Side-chain substitutions in a nanobody directed at a DUF1905 protein

The target was a DUF1905 domain-containing protein from the Parcubacteria group.

Target sequence: MKSFEVKGKVWRYQGEGAWHFVYVPKDLSQRIKDATRNKKKVGFHFVKVKATIGKTSWNTTLFPTKDGPYLIAIKADVRHKENIAEGDAVKIDCKLL

Starting nanobody, numbered sequentially along the chain: QVQLVESGGGLVQAGGSLRLSCAASGFTFSFSNMGWYRQAPGKEREFVAAIITVTDYTYYADSVKGRFTISRDNAKNTVYLQMNSLKPEDTAVYYCAVRPYDEDTFEFTFYYWGQGTQVTVSS

Predicted complex (target, then binder):
Amino acid sequence: MKSFEVKGKVWRYQGEGAWHFVYVPKDLSQRIKDATRNKKKVGFHFVKVKATIGKTSWNTTLFPTKDGPYLIAIKADVRHKENIAEGDAVKIDCKLL
Amino acid sequence: QVQLVESGGGLVQAGGSLRLSCAASGFTFSFSNMGWYRQAPGKEREFVAAIITVTDYTYYADSVKGRFTISRDNAKNTVYLQMNSLKPEDTAVYYCAVRPYDEDTFEFTFYYWGQGTQVTVSS
């Protein structure tokens, strides 16, 4: 696995800040975990991707969750450039880094 | 400026329990990778446990799984390490550590460290 596509609805984190996320589906998240497993016993290895929505790309880290799905954060300048708001359905093309 | 202040260390008999606290400031606590490392005399600092504060995702070194629990209170900007079934091998200085999330680069940064708190487990 070198790349993958995520389709999902943008939701707003209800805690501190105005973070916006899209869930990576559980089955896809497990495939990503399997493809990127860190076999060395040195801390936690974060999965990094180059994400693309429409014409805008950015580098980011996938956030793991307790229930298995990863989260992708969509930073404010990307949301502005692509006119993305809470509740919108988006397609995110990701390339593993 | 990042500040981490550990507390809750002390002397305890084997089989006992301690709860460490780490009060944090100078970064966005709710978006960080925080954790605990320990260093015994004559040994390298080793990973114990960590948490992604926004998602409450936790991970542990094999040597402490089932005995230690990391948690956080985002309202108090504090991370905890509940240590149960303590063994003499757990004796070390315990350091709180954080990798803050950099909102400009959209990545976790390098580690910042607290001063450490001594945990001594007697047999």
């Amino acid at each position: 696995m070198k790349s993958f596509e995520v389709k999902g609805k943008v939701w707003r984190y209800q805690g501190e800040g105005a973070w916006h996320f899209v869930y990576v589906p559980k089955d896809l998240s497990q495939r990503i975990k399997d493809a990127t497993r860190n076999k060395k016993k040195v801390g936690f290895h974060f999965v990094k991707v180059k994400a693309t929505i429409g014409k805008t790309s950015w580098n980011t880290t996938l956030f793991p969750t307790k229930d298995g799905p990863y989260l992708i954060a969509i930073k404010a300048d990307v949301r502005h450039k692509e006119n993305i708001a809470e509740g919108d359905a988006v397609k995110i093309d990701c390339k593993l880094l | 400026q990042v500040q981490l202040v550990e507390s809750g260390g002390g002397l305890v008999q084997a089989g006992g329990s301690l709860r460490l606290s780490c009060a944090a400031s100078g970064f966005t606590f709710s978006f960080s990778n925080m954790g605990w490392y320990r260093q015994a005399p004559g040994k390298e600092r080793e990973f114990v446990a960590a948490i992604i504060t926004v998602t409450d995702y936790t991970y542990y070194a094999d040597s402490v799984k089932g005995r230690f629990t990391i948690s956080r209170d985002n309202a108090k900007n504090t991370v905890y390490l509940q240590m149960n079934s303590l063994k003499p091998e757990d004796t070390a200085v315990y350091y709180c550590a954080v990798r803050p999330y950099d909102e400009d680069t959209f990545e976790f940064t390098f580690y910042y460290w607290g001063q450490g708190t001594q945990v001594t487990v007697s047999s």

Every structure and binding outcome described here was computed, not measured.

The first variant carried E103D and D104S in the binder's CDR3, where E103 lay against target W19 and D104 grazed target K75. Relative to the starting design, the pair made an equivalent binder in the prediction and was not retained. D103 still met W19 and S104 had no steady partner, suggesting that little of value had changed.

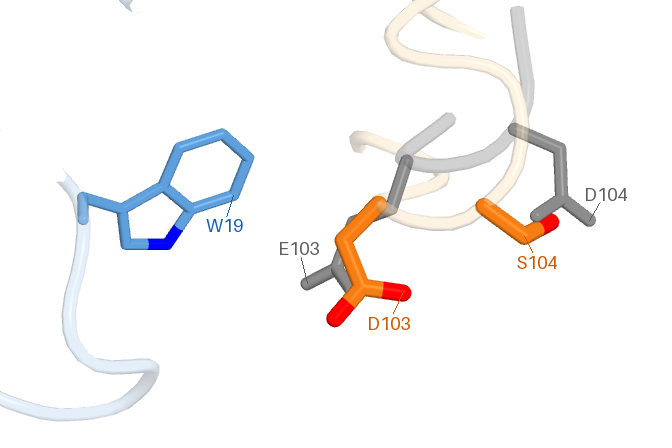
E103D and D104S beside target W19, with old side chains in gray, new ones in orange and target residues in blue. Throughout, dashed lines are the polar contacts of just the one model drawn; the discussion ignores those that don't recur across predictions.

V54L altered a CDR2 valine touching target Y13 and F63, while F106T replaced a CDR3 ring lying against target W19, T60, A73, I74 and K75. Tighter binding was computed, and this variant became the current lead. L54 reached target Y13 and F21. T106 hydrogen-bonded to T60 and paired its backbone with that of target T61. A small polar residue may suit this strand, although neither substitution was tested alone.

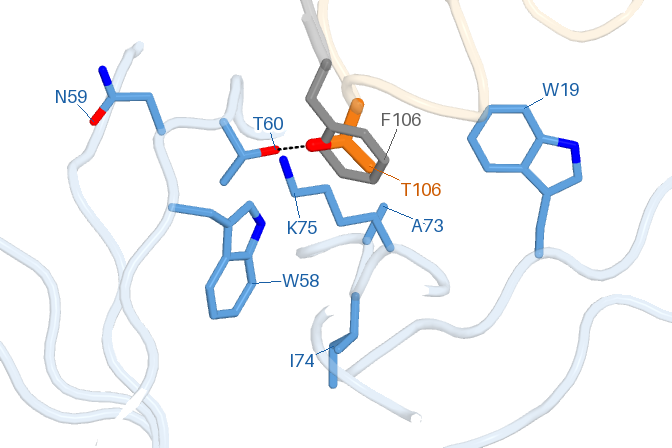
F106T among target W19, N59, T60, A73 and K75.

L54V reverted the leucine touching target Y13 and F21, and Y101R replaced a CDR3 tyrosine resting on target W19, F63 and A73. Predicted binding worsened. The nanobody could not be placed reliably, so new contacts could not be read. Losing nonpolar contact with the target's aromatic rings was a plausible cause.

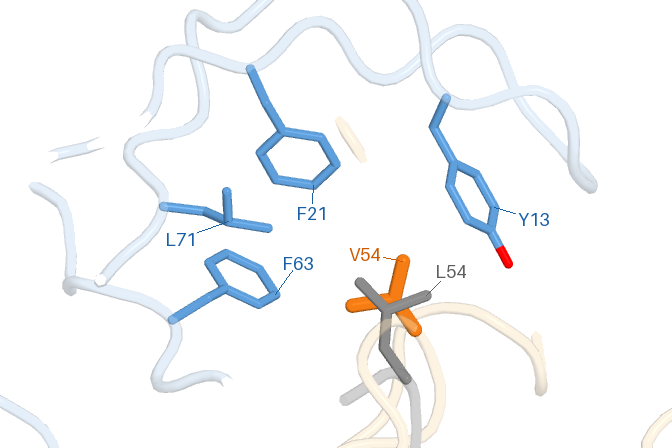
L54V with target Y13, F21, F63 and L71.

A50F enlarged a CDR2 alanine touching target F44, and Y101K exchanged the tyrosine on target W19, F63 and A73 for lysine. Compared with the current lead, the variant was modelled as a poorer binder. Its position on the target was uncertain, leaving crowding at F44 and an unsuitable charge as conjectures.

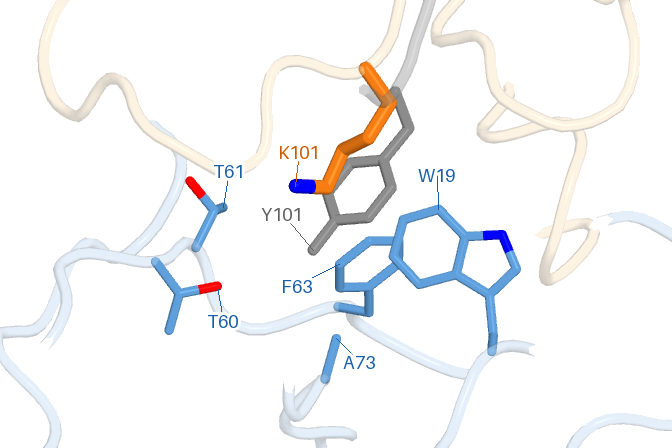
Y101K with target W19, T61, F63 and A73.

F31D replaced a CDR1 ring set against target Y13, W19 and F21, and R99L a CDR3 arginine lying on target F44 and F46. The calculation gave far weaker binding. No dependable arrangement of the complex emerged, though a carboxylate would be expected to fit poorly among aromatic rings, where it must shed water with little compensation.

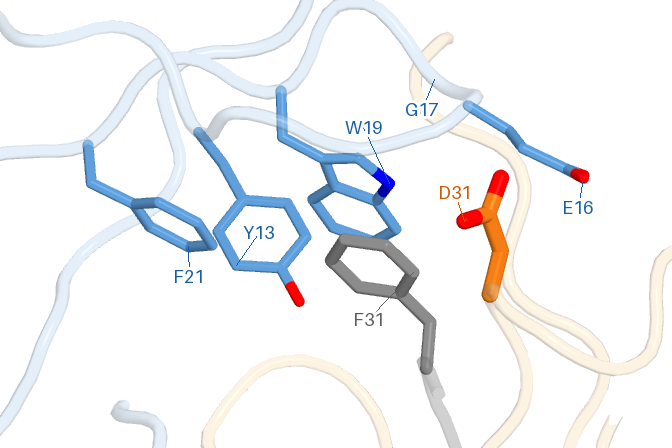
F31D with target Y13, E16, W19 and F21.

F31I changed the same ring on target Y13, W19 and F21, while E107Q neutralized a CDR3 glutamate that only brushed target N59, T60 and T61. Modelled binding improved, and both substitutions entered the current lead. I31 settled against target W19 and F63, while Q107 remained in light contact. Hydrogen bonds appeared from binder S30 to target E16 and from the binder's D104 backbone to target K75, although binder R99 came near the like charge of target K48. Position 31 apparently could do without a ring if it stayed hydrophobic.

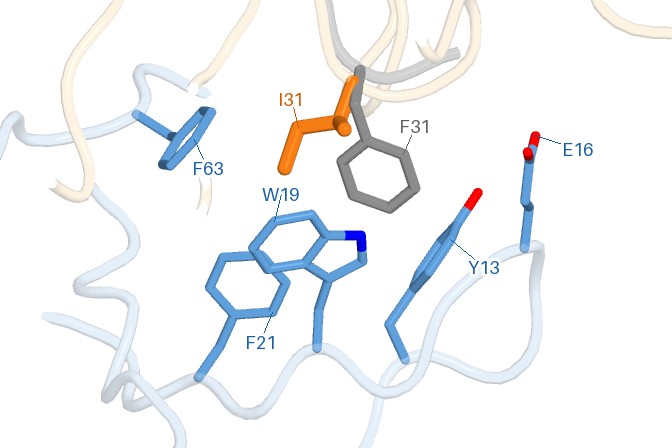
F31I with target Y13, W19, F21 and F63.

Y101P and Y111P replaced CDR3 tyrosines, the former resting on target W19 and F63, the latter skimming target G43 and F44. Against the current lead, they produced a far poorer predicted binder. P101 kept only W19, P111 had no lasting contact, and the nanobody shifted, breaking the bond from its S30 to target E16. Proline restricts the backbone and lacks an amide hydrogen, so the loop may have been distorted.

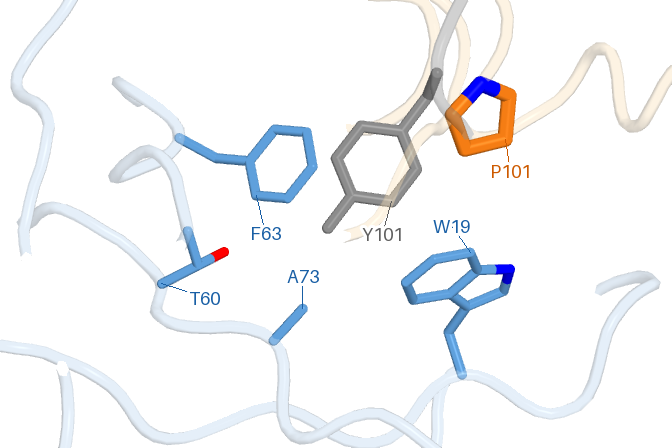
Y101P with target W19, T60, F63 and A73.

Y101R was next paired with F108Y. The old tyrosine touched target W19 and F63, and the CDR3 phenylalanine touched target F46, T61 and F63. Weaker binding was computed. R101 hydrogen-bonded to T61 but left W19, while binder Y108 and I31 both lost F63. The added polar contacts seemingly did not repay the lost aromatic packing.

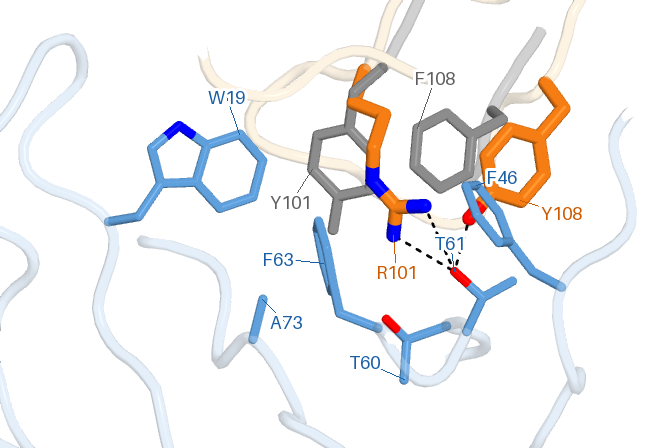
Y101R and F108Y with target W19, F46, T61 and F63.

N33A trimmed a CDR1 asparagine lying against target F44 and F46, and E103S shortened the glutamate on target W19. Predicted binding improved, making this variant the current lead. Both smaller residues kept those partners. Binder Y59 traded its contact with F44 for a hydrogen bond to the backbone of target H45, and binder I52 left F46. Removing a polar amide from beside the phenyl rings may have helped, but its share could not be separated from that of E103S.

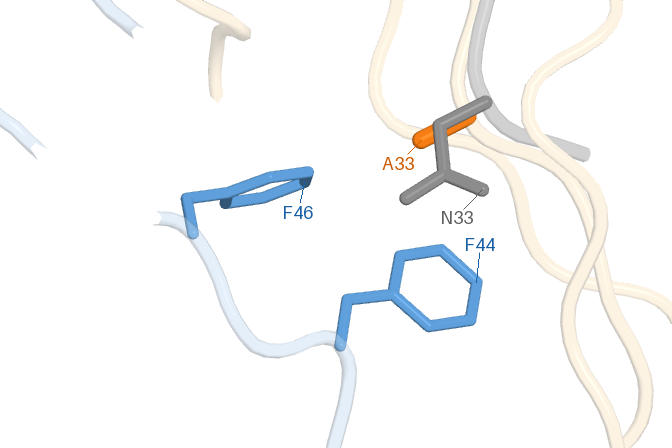
N33A beside target F44 and F46.

T55Y replaced a CDR2 threonine that touched target P64 and T65 and hydrogen-bonded to the P64 backbone; T105N changed a CDR3 residue that scarcely reached target N59. The pair made the nanobody a far poorer predicted binder than the current lead. Y55 preserved the hydrogen bond but no longer packed against P64. Elsewhere, binder A33 and Y37 lost target F44, and binder F47 lost target G43. The bulkier ring may have disturbed the seating of the whole binding face.

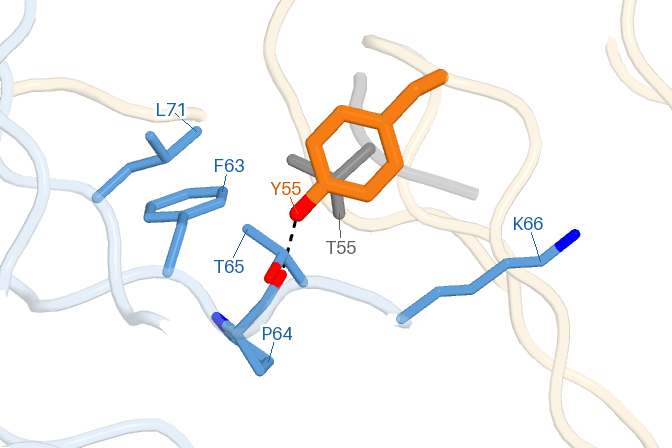
T55Y with target F63, P64, T65 and K66.

L54S replaced the leucine now lying across target Y13, F21 and F63, and Y59F removed the hydroxyl of the CDR2 tyrosine bonded to the target's H45 backbone. The computed result was far weaker binding. S54 retained only F63, and F59 rested on target F46 without the hydrogen bond. The salt bridge from binder D56 to target K66 also disappeared. Lost hydrophobic cover and lost polar anchoring probably both contributed.

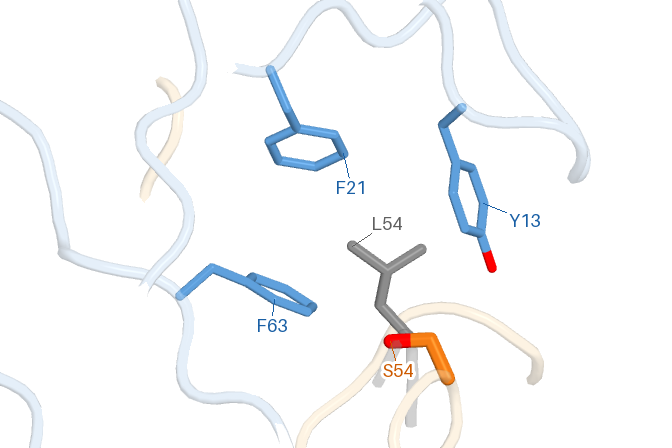
L54S with target Y13, F21 and F63.

T55L changed the threonine bonded to the target's P64 backbone. Its companion, Q107G, removed a glutamine that in the current lead touched target T60 and hydrogen-bonded to target T61 and the N59 backbone. Modelled binding worsened sharply. The nanobody moved, with L55 meeting target T65 and L71, and G107 pairing with the backbone of target F46. The original hydrogen bonds had perhaps kept the loops in register.

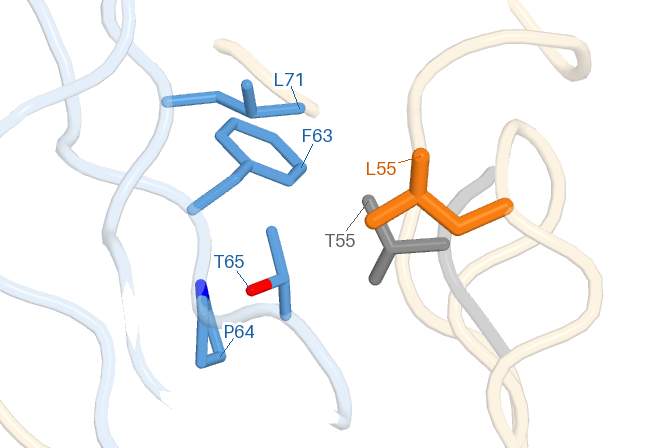
T55L with target F63, P64, T65 and L71.

G35V added a side chain where CDR1 just reached target F44, and F108W enlarged the ring on target F46, T61 and F63. Relative to the current lead, the prediction was for a much poorer binder. W108 kept those partners and added a hydrogen bond to T61, but V35 found no stable contact, and the binder's framework residues Y37 and F47 lost F44. Extra bulk at either site may have displaced that target ring.

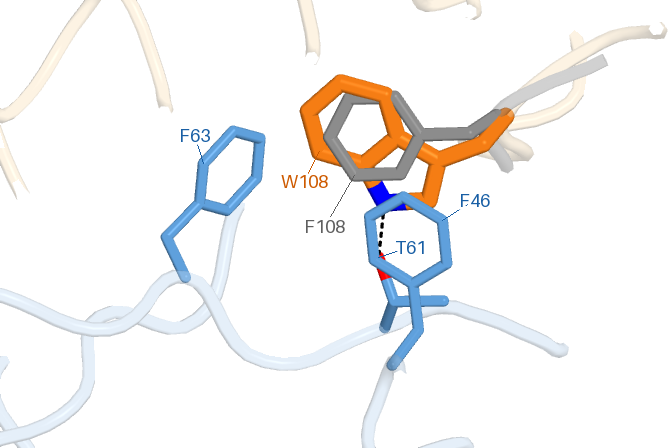
F108W with target F46, T61 and F63.

A33V enlarged the alanine on target F44 and F46, and G35K replaced the glycine at the edge of F44. Far weaker binding was calculated. V33 still touched both rings, K35 had no consistent partner, and binder Y37 and F47 again parted from F44. This recurring loss suggested that small residues here left room for F44 to reach the framework.

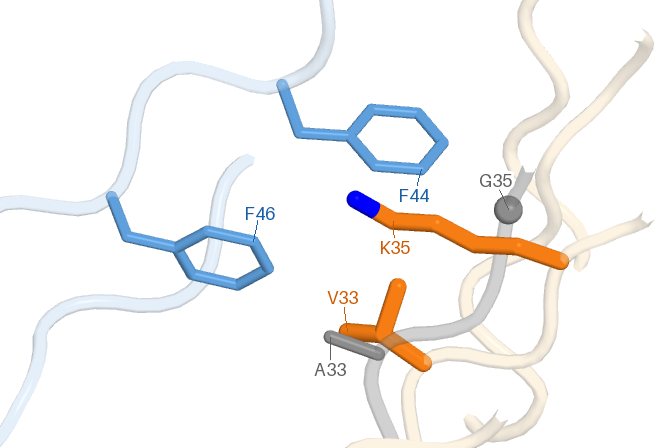
A33V and G35K beside target F44 and F46.

In CDR2, A50W replaced the alanine touching target F44, and Y57L the tyrosine on target P64 and T65. Predicted binding worsened greatly. W50 and L57 both met F44, and L57 also touched target P64, T65 and K66. However, binder Y37 and F47 lost F44, and binder Y59 lost its bond to target H45. The indole may have filled space that F44 needed.

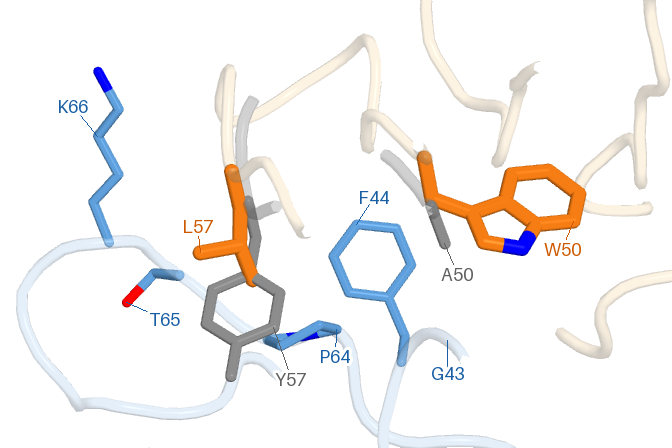
A50W and Y57L with target G43, F44, P64, T65 and K66.

S103L changed the serine on target W19, and D104W the aspartate whose backbone hydrogen-bonded to target K75. Together they gave a poorer modelled binder than the current lead. L103 stayed on W19, whereas W104 merely grazed K75. The larger hydrophobic groups apparently found no new surface to offset the missing bond.

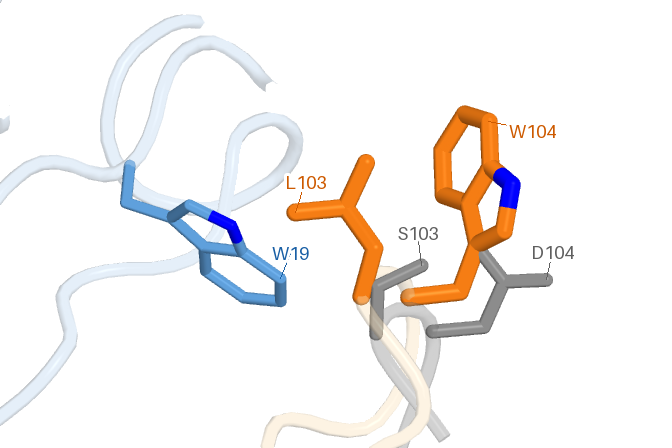
S103L and D104W beside target W19.

The best design overall carried F31I, N33A, V54L, E103S, F106T and E107Q. It was predicted to bind far better than the starting nanobody, with moderate confidence in the modelled interface.

Final sequence: QVQLVESGGGLVQAGGSLRLSCAASGFTFSISAMGWYRQAPGKEREFVAAIITLTDYTYYADSVKGRFTISRDNAKNTVYLQMNSLKPEDTAVYYCAVRPYDSDTTQFTFYYWGQGTQVTVSS

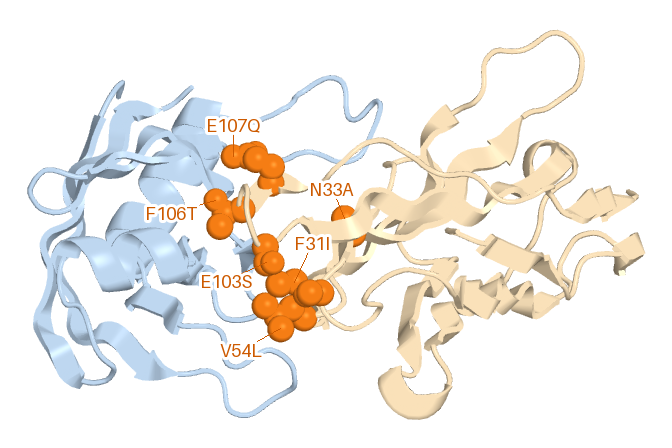
The final complex, with the target in pale blue, the binder in pale orange and the side chains that differ from the start as orange spheres.

The predictions favored nonpolar side chains of fitting size against the target's aromatic patches, although paired substitutions left each individual preference an inference. Target Y13, W19, F21 and F63 were best served by aliphatic I31 and L54 and aromatic Y101 on the binder, with binder F108 spanning target F46 and F63. Around target F44, the favored binder kept A33, G35 and A50 small, while its framework Y37 and F47 supplied aromatic contact.

Elsewhere, the predictions favored hydrogen-bonding partners: binder T106 and Q107 along target N59 to T61, binder T55 at the target's P64 backbone, and binder Y59 at the target's H45 backbone. Binder D56 added a salt bridge to target K66, and binder positions 103 and 104 tolerated small polar residues.

The changes to avoid, as modelled, were charge at binder positions 31 and 101, prolines at 101 and 111, a small polar residue at 54, and added bulk at 35, 50, 55 or 108. A new local contact was no assurance of better predicted binding, especially when target F44 parted from the nanobody's framework.